The binder covers a largely helical surface of its target, a bacterial transcriptional activator domain-containing protein from an unclassified Aeromicrobium. Arginines dominate this surface, with a lysine, a few acidic side chains and small nonpolar patches among them.

Target sequence: MAVLHELDRTDAVVRGRHHSEWVATLDRLRARGRDDTGLALLLECMAAAEREAWATQGVPPQEYAHRAAVIHRRRRDYAAEVEVLERWIAACPEPRDPYSRLAVRLVKARRLRDAASQARRRA

Starting minibinder, 76 residues: MKIYEILKDLPGEKDWETFLDNFDEAYDRLLKIEPDELSEEEREIVRELKSLNFSGFNKRKAREILRKVERVARRQ

Backbone model:
């Protein structure tokens, strides 16, 4: 038990800080349009939260996947949006509420992805 | 008031999917406002809205926060 808790703390670290300590930085990066830098940091935070959740038998926060999905939607990269939302769902062992924020977003992201793919085939 | 113009139309949307999309768009616009451009009441409202990103389904709290926007705008 004690050894697992020590590993859990290391697993949750991004660039020397707990992953949650980057939220203000993520906000600033989004506000300034530095989305490539923001997505890289989001990926690190998401991976750390997934490691922490696995080690503690918990559920990672949905916030990182949601933030990444918003960026992908704005870029009209619906495939990437679907991918990040499905990654969060796969990291959560419990049944999902189909009316939850990310579940509703995923349904729309899949529709947008499929519509964009169909439009390209007809063009 | 800057945040009123961004948030004023959210409470009227009845469709849950559309409300969530509009909320996310509004949130992006709020992030572009420097905190020192806002009153303390406006900063509190923005902080409460940021916490809703993680809260799951909490439509009642979202509408309560949005009513604060109207009250603050009326005082100015």

Every structure and every effect on binding described here comes from computation, and none has been measured.

The binder's helix 2 runs across the surface, from target Tyr99, Val104 and Arg111 at one end to target Asp27, Arg30 and Ala31 at the other. Helix 3 adds contacts around target Glu63 and Arg101. Each mutant is made from, and compared with, the working design, meaning the best one so far.

What happens when p.Leu31Ala shortens a side chain in the binder's helix 2?

Prediction: A large loss. Leu31 rests against target Asp27 and Arg30, and the alanine mutant cannot be placed reliably on the target. A methyl group is probably too short to supply that packing.

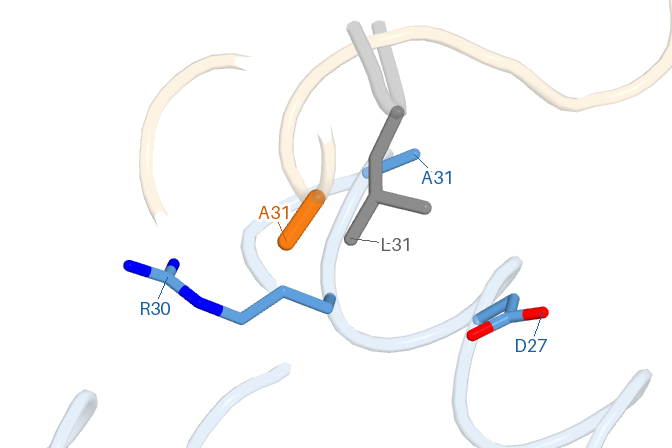
The p.Leu31Ala swap near target Asp27, Arg30 and Ala31, with the old side chain gray, the new one orange and target residues blue. Only one of the repeated predictions is pictured each time, with dashes for its possible hydrogen bonds; some don't hold up in repeat predictions, and the text doesn't count them.

How does the helix 2 pair p.Glu17Met/p.Leu31His fare?

Prediction: It ranks far worse, and its position on the target is uncertain. Binder Glu17 lies against target Val104 and Lys108 and forms a salt bridge with Arg111, which neutral methionine cannot make. Histidine also replaces the packing leucine with a polar ring. Either swap could be responsible.

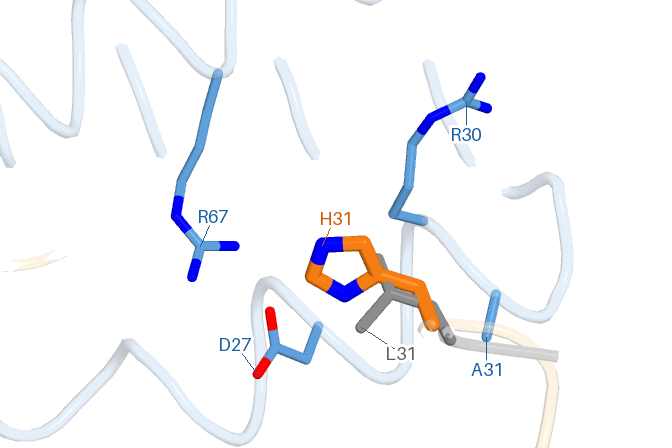
The p.Leu31His swap, with the mutant laid onto the earlier pose, near target Asp27, Arg30, Ala31 and Arg67.

What does p.Phe23His, also in helix 2, do?

Prediction: Computed binding goes down sharply, and no dependable complex emerges. Binder Phe23 only grazes target Arg101, so its contacts do not explain the drop. Its nonpolar ring may instead support the binder's own fold.

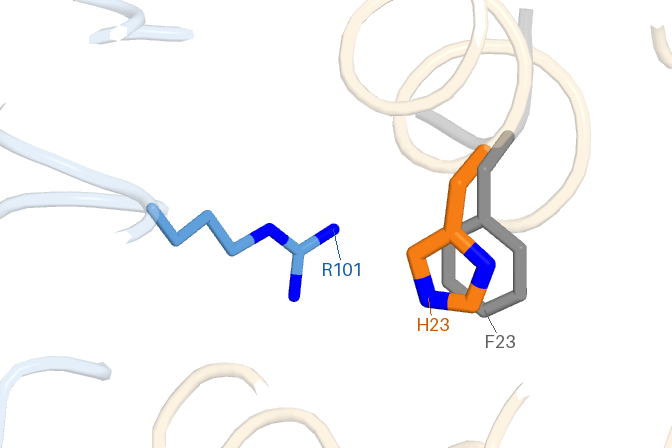
The p.Phe23His swap beside target Arg101.

What follows from placing two phenylalanines in helix 2 with p.Tyr27Phe/p.Leu31Phe?

Prediction: The predicted effect is strongly negative, with no settled binding arrangement. Binder Tyr27, which brushes target Asp27 and Arg67, loses its hydroxyl, while Leu31 gives way to a bulkier, rigid ring. Lost hydrogen-bonding capacity and crowding near target Arg30 are both plausible causes.

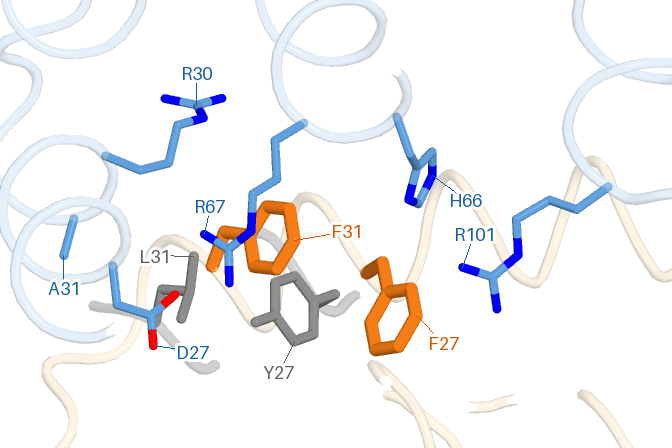
The p.Tyr27Phe/p.Leu31Phe swaps with target Asp27, Arg30, Ala31, His66, Arg67 and Arg101.

How does p.Phe54His/p.Glu64Lys, in helices 3 and 4, compare?

Prediction: It ranks better. Binder Phe54 lies against target Pro61 and Glu63, whereas His54 keeps the packing with Glu63 and adds a hydrogen bond to it. A polar ring may suit this acidic neighbor better. Binder position 64 has no lasting target contact with either side chain, but the swaps come together, so neither can take the credit. Both enter the working design.

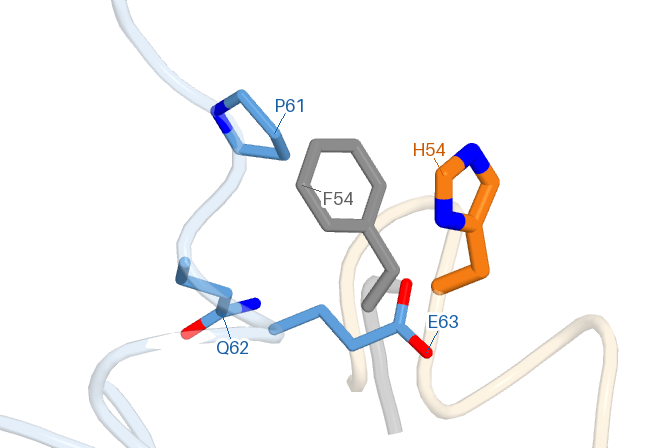
The p.Phe54His swap beside target Pro61, Gln62 and Glu63.

What is the effect of p.Asp21Phe in helix 2?

Prediction: The swap is predicted to be very damaging. Binder Asp21 forms salt bridges with target Arg73 and Lys108, and with phenylalanine there the binder finds no convincing placement. A bulky, uncharged ring seems a poor substitute for a carboxylate between positive groups.

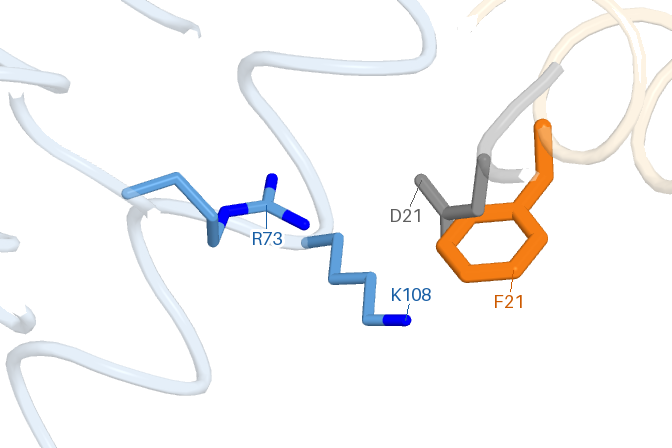
The p.Asp21Phe swap near target Arg73 and Lys108.

Where does p.Trp16Phe, a smaller aromatic in helix 2, rank?

Prediction: About level, so the swap is predicted to be tolerated. Binder Trp16 donates a hydrogen bond to the backbone of target Tyr99. Phenylalanine lacks that donor and leans on target Val104 instead. Elsewhere, binder Tyr27 and His54 gain hydrogen bonds to target Asp27, and binder Leu31 reaches target Ala31. These changes may offset one another. The working design keeps Trp16.

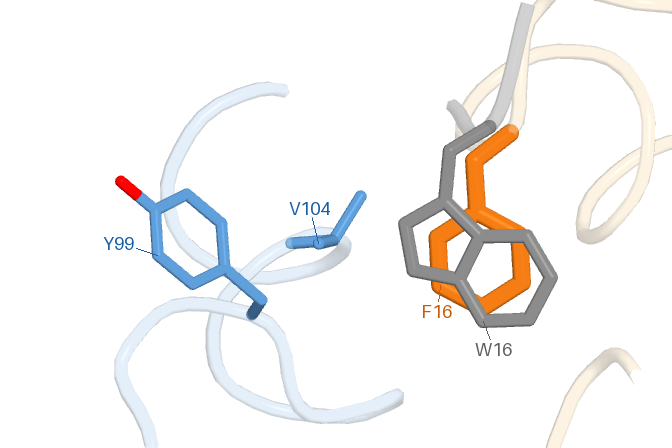
The p.Trp16Phe swap with target Tyr99 and Val104.

What comes of introducing an acid into helix 2 with p.Phe23Asp?

Prediction: A large loss, and the complex is left ill defined. Target Arg101 is nearby, but binder Phe23 hardly engages it. Since histidine also ranks far worse here, the likeliest reading is that the position needs a large nonpolar side chain, perhaps to hold the binder in shape.

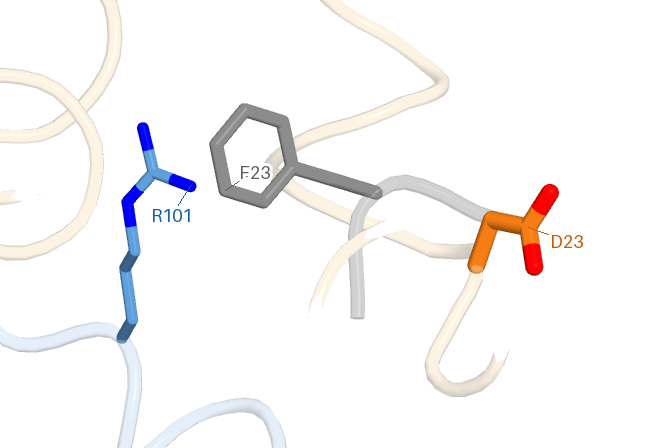
The p.Phe23Asp swap beside target Arg101.

How do the adjacent helix 2 swaps p.Leu20Phe/p.Asp21Ser turn out?

Prediction: The mutant ranks worse. Binder Phe20 retains leucine's packing against target Arg101 and Val104 and extends it to Ser100. Ser21, however, gives up the salt bridges to target Arg73 and Lys108 and makes no stable contact. Binder Trp16 loses its hydrogen bond to target Tyr99, while binder Tyr27 gains one to target Asp27. The missing charge is a plausible cause, though neither swap is tested alone.

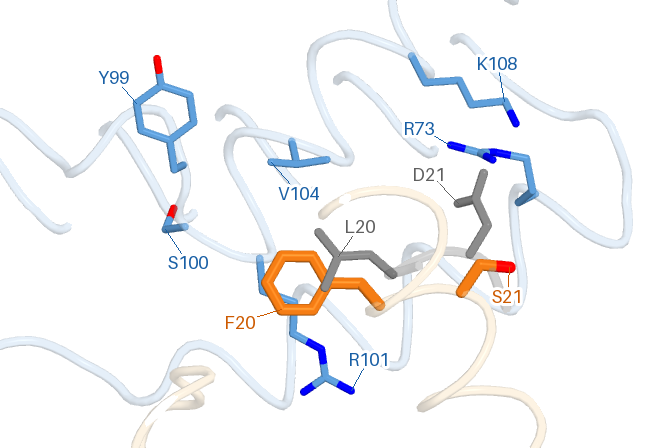
The p.Leu20Phe/p.Asp21Ser swaps with target Arg73, Tyr99, Ser100, Arg101, Val104 and Lys108.

What does p.Glu17Leu, on its own in helix 2, do to the ranking?

Prediction: The mutant ranks far worse. Binder Leu17 still sits against target Val104 and Lys108, as glutamate does, but the salt bridge to target Arg111 disappears. With the packing preserved, the result suggests that the charged tip is what this position needs.

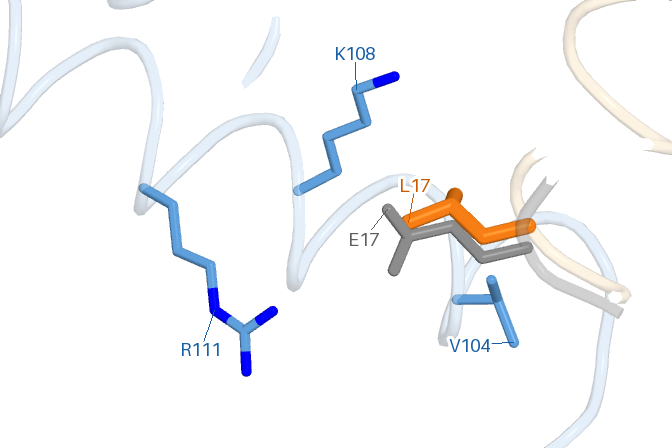
The p.Glu17Leu swap with target Val104, Lys108 and Arg111.

What happens when p.Asp21Asn exchanges a helix 2 acid for its amide?

Prediction: Computed binding goes down steeply. The salt bridges to target Arg73 and Lys108 give way to glancing contacts with those residues and Arg105. Asparagine nearly matches aspartate in shape, which points to charge as the requirement. The serine-containing mutant also lacks this charge, and the contacts do not explain why it suffers less.

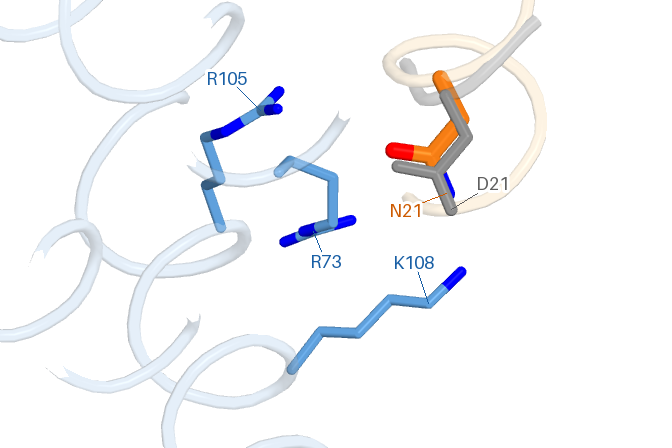
The p.Asp21Asn swap near target Arg73, Arg105 and Lys108.

How does p.Asn53Ala in helix 3 perform?

Prediction: The predicted effect is negative. Binder Asn53 hydrogen-bonds to target Arg101, while alanine only skims it. The amide oxygen is a natural acceptor for arginine, and its removal probably accounts for the loss.

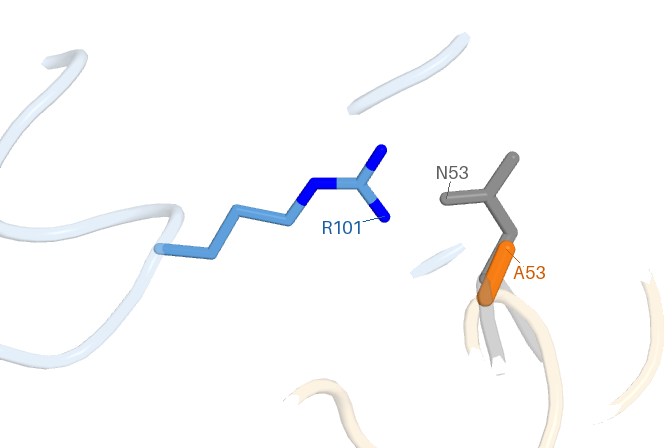
The p.Asn53Ala swap beside target Arg101.

What results from p.Asp28Ser/p.Asn53Lys, spanning helices 2 and 3?

Prediction: A large loss, with no trustworthy fit to the target. Binder Asp28 forms salt bridges with target Arg30 and Arg74, which serine cannot reproduce. Lys53 replaces the hydrogen-bond partner of target Arg101 with a like charge. Both swaps look unfavorable on this basic surface, but their shares are unknown.

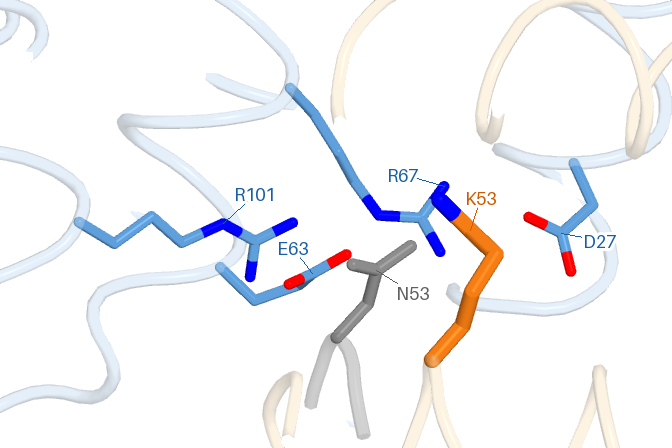
The p.Asn53Lys swap with target Asp27, Glu63, Arg67 and Arg101.

What is expected of p.Thr18Ile in helix 2?

Prediction: The swap is predicted to be advantageous. Neither threonine nor isoleucine at binder position 18 keeps in touch with the target, so contacts offer no explanation. Isoleucine is more hydrophobic and generally more at home in a helix, and it might steady the segment carrying Glu17 and Asp21. Ile18 joins the working design.

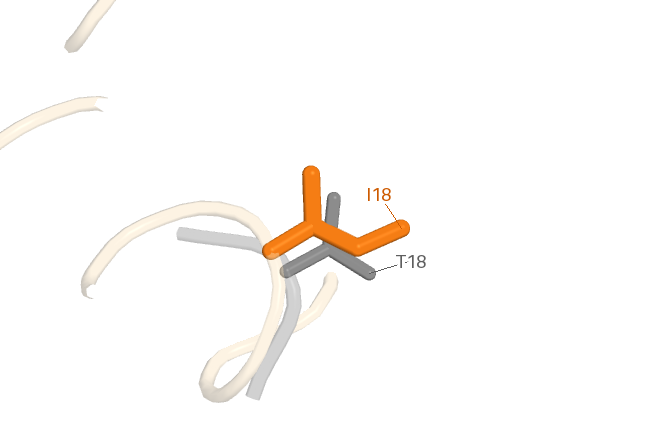
The p.Thr18Ile swap, with no target residue close enough to draw.

How does p.Asp24Ser/p.Asn53Glu, in helices 2 and 3, rank?

Prediction: Far worse, and where it would sit is unclear. Binder Asp24 hydrogen-bonds to target His66 and forms salt bridges with Arg101 and Arg105. Serine removes that charge, and glutamate replaces Asn53, another partner of target Arg101. The new acid evidently does not rescue the mutant, and it could itself be harmful.

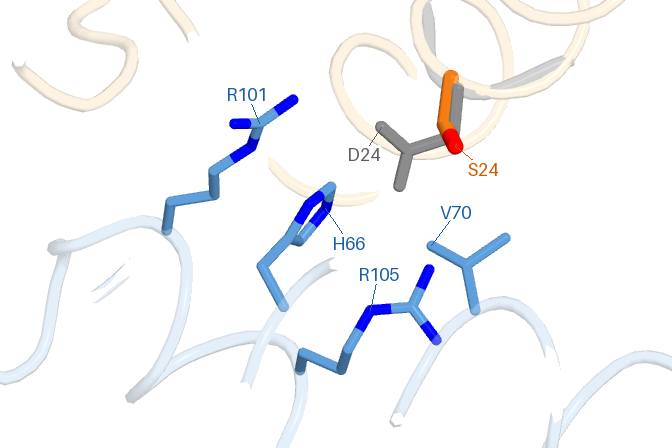
The p.Asp24Ser swap, with the mutant laid onto the earlier pose, near target His66, Val70, Arg101 and Arg105.

What does adding a hydroxyl with p.Phe57Tyr, in a binder loop, do?

Prediction: The predicted effect is strongly negative. Both rings lie against target Arg101, so the contacts leave this result unexplained. The hydroxyl may be awkward to accommodate, or it may disturb the loop.

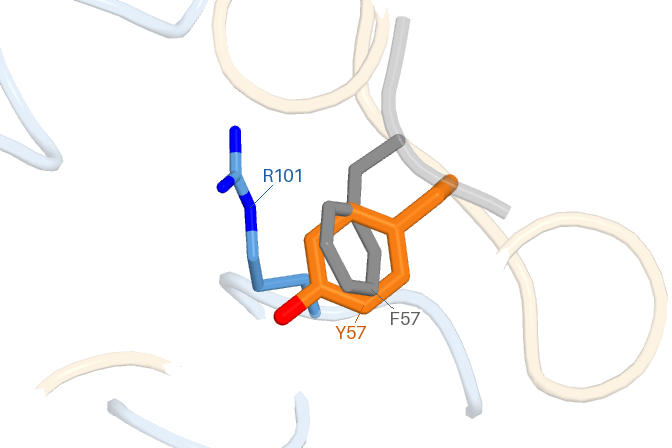
The p.Phe57Tyr swap beside target Arg101.

How does the binder respond to p.Leu7Phe in helix 1?

Prediction: Computed binding goes up. Binder position 7 has no persistent target contact before or after the swap, so the benefit is presumably indirect. The larger ring might improve packing within the binder. Phe7 is carried into the working design.

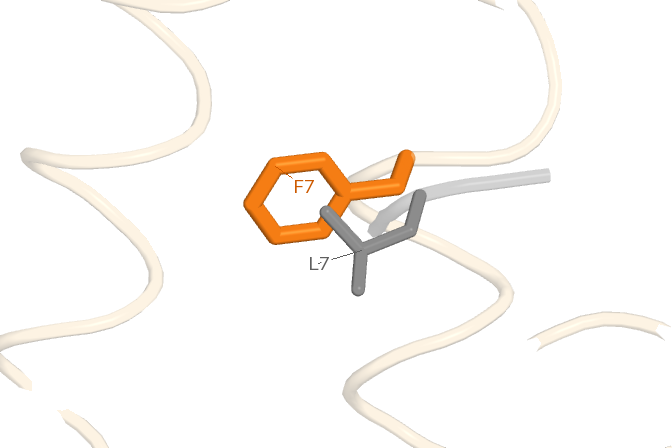
The p.Leu7Phe swap, with no target residue close enough to draw.

What is the outcome of p.Glu17Lys/p.Asp24Leu in helix 2?

Prediction: A large loss, and the mutant has no reliable position on the target. Lys17 puts a positive charge where glutamate pairs with target Arg111. Leu24 might preserve aspartate's packing against target Val70, but cannot replace its bonds to His66, Arg101 and Arg105. The result fits a need for acids along this helix, without isolating either swap.

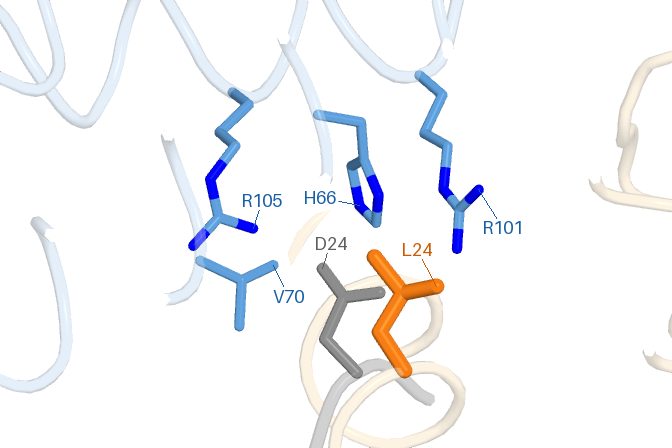
The p.Asp24Leu swap, with the mutant laid onto the earlier pose, near target His66, Val70, Arg101 and Arg105.

The best design overall carries p.Leu7Phe/p.Thr18Ile/p.Phe54His/p.Glu64Lys. It ranks far better than the start, and its interface is predicted with confidence.

Final sequence: MKIYEIFKDLPGEKDWEIFLDNFDEAYDRLLKIEPDELSEEEREIVRELKSLNHSGFNKRKARKILRKVERVARRQ

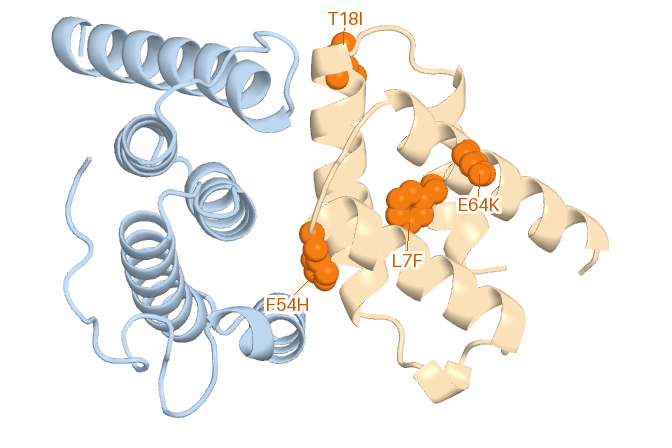
The final complex, with the target pale blue, the binder pale orange and side chains that differ from the start as orange spheres.

Against this target, the predictions favor an acidic stripe along the binder's helix 2. Glu17 pairs with target Arg111, Asp21 with Arg73 and Lys108, Asp24 with Arg101 and Arg105, and Asp28 with Arg30 and Arg74. The evidence is most direct for positions 17 and 21, since 24 and 28 change only alongside other swaps.

Nonpolar packing complements the charges. Binder Leu20 covers target Arg101 and Val104, Phe57 also meets Arg101, and Leu31 rests against target Asp27, Arg30 and Ala31. Binder position 16 accepts tryptophan or phenylalanine. Polar groups complete the interface: binder Asn53 hydrogen-bonds to target Arg101, and binder Tyr27 to target Asp27. His54, carried along with Lys64, ends up against target Val23 and hydrogen-bonded to Arg67, so its exact partner appears to vary.

The predictions argue against neutralizing or reversing the acids, shrinking Leu31 or Asn53, making Phe23 polar, or adding a hydroxyl to Phe57. They favor keeping that interface intact, with the more hydrophobic Phe7 and Ile18 at positions that have no lasting contact with the target.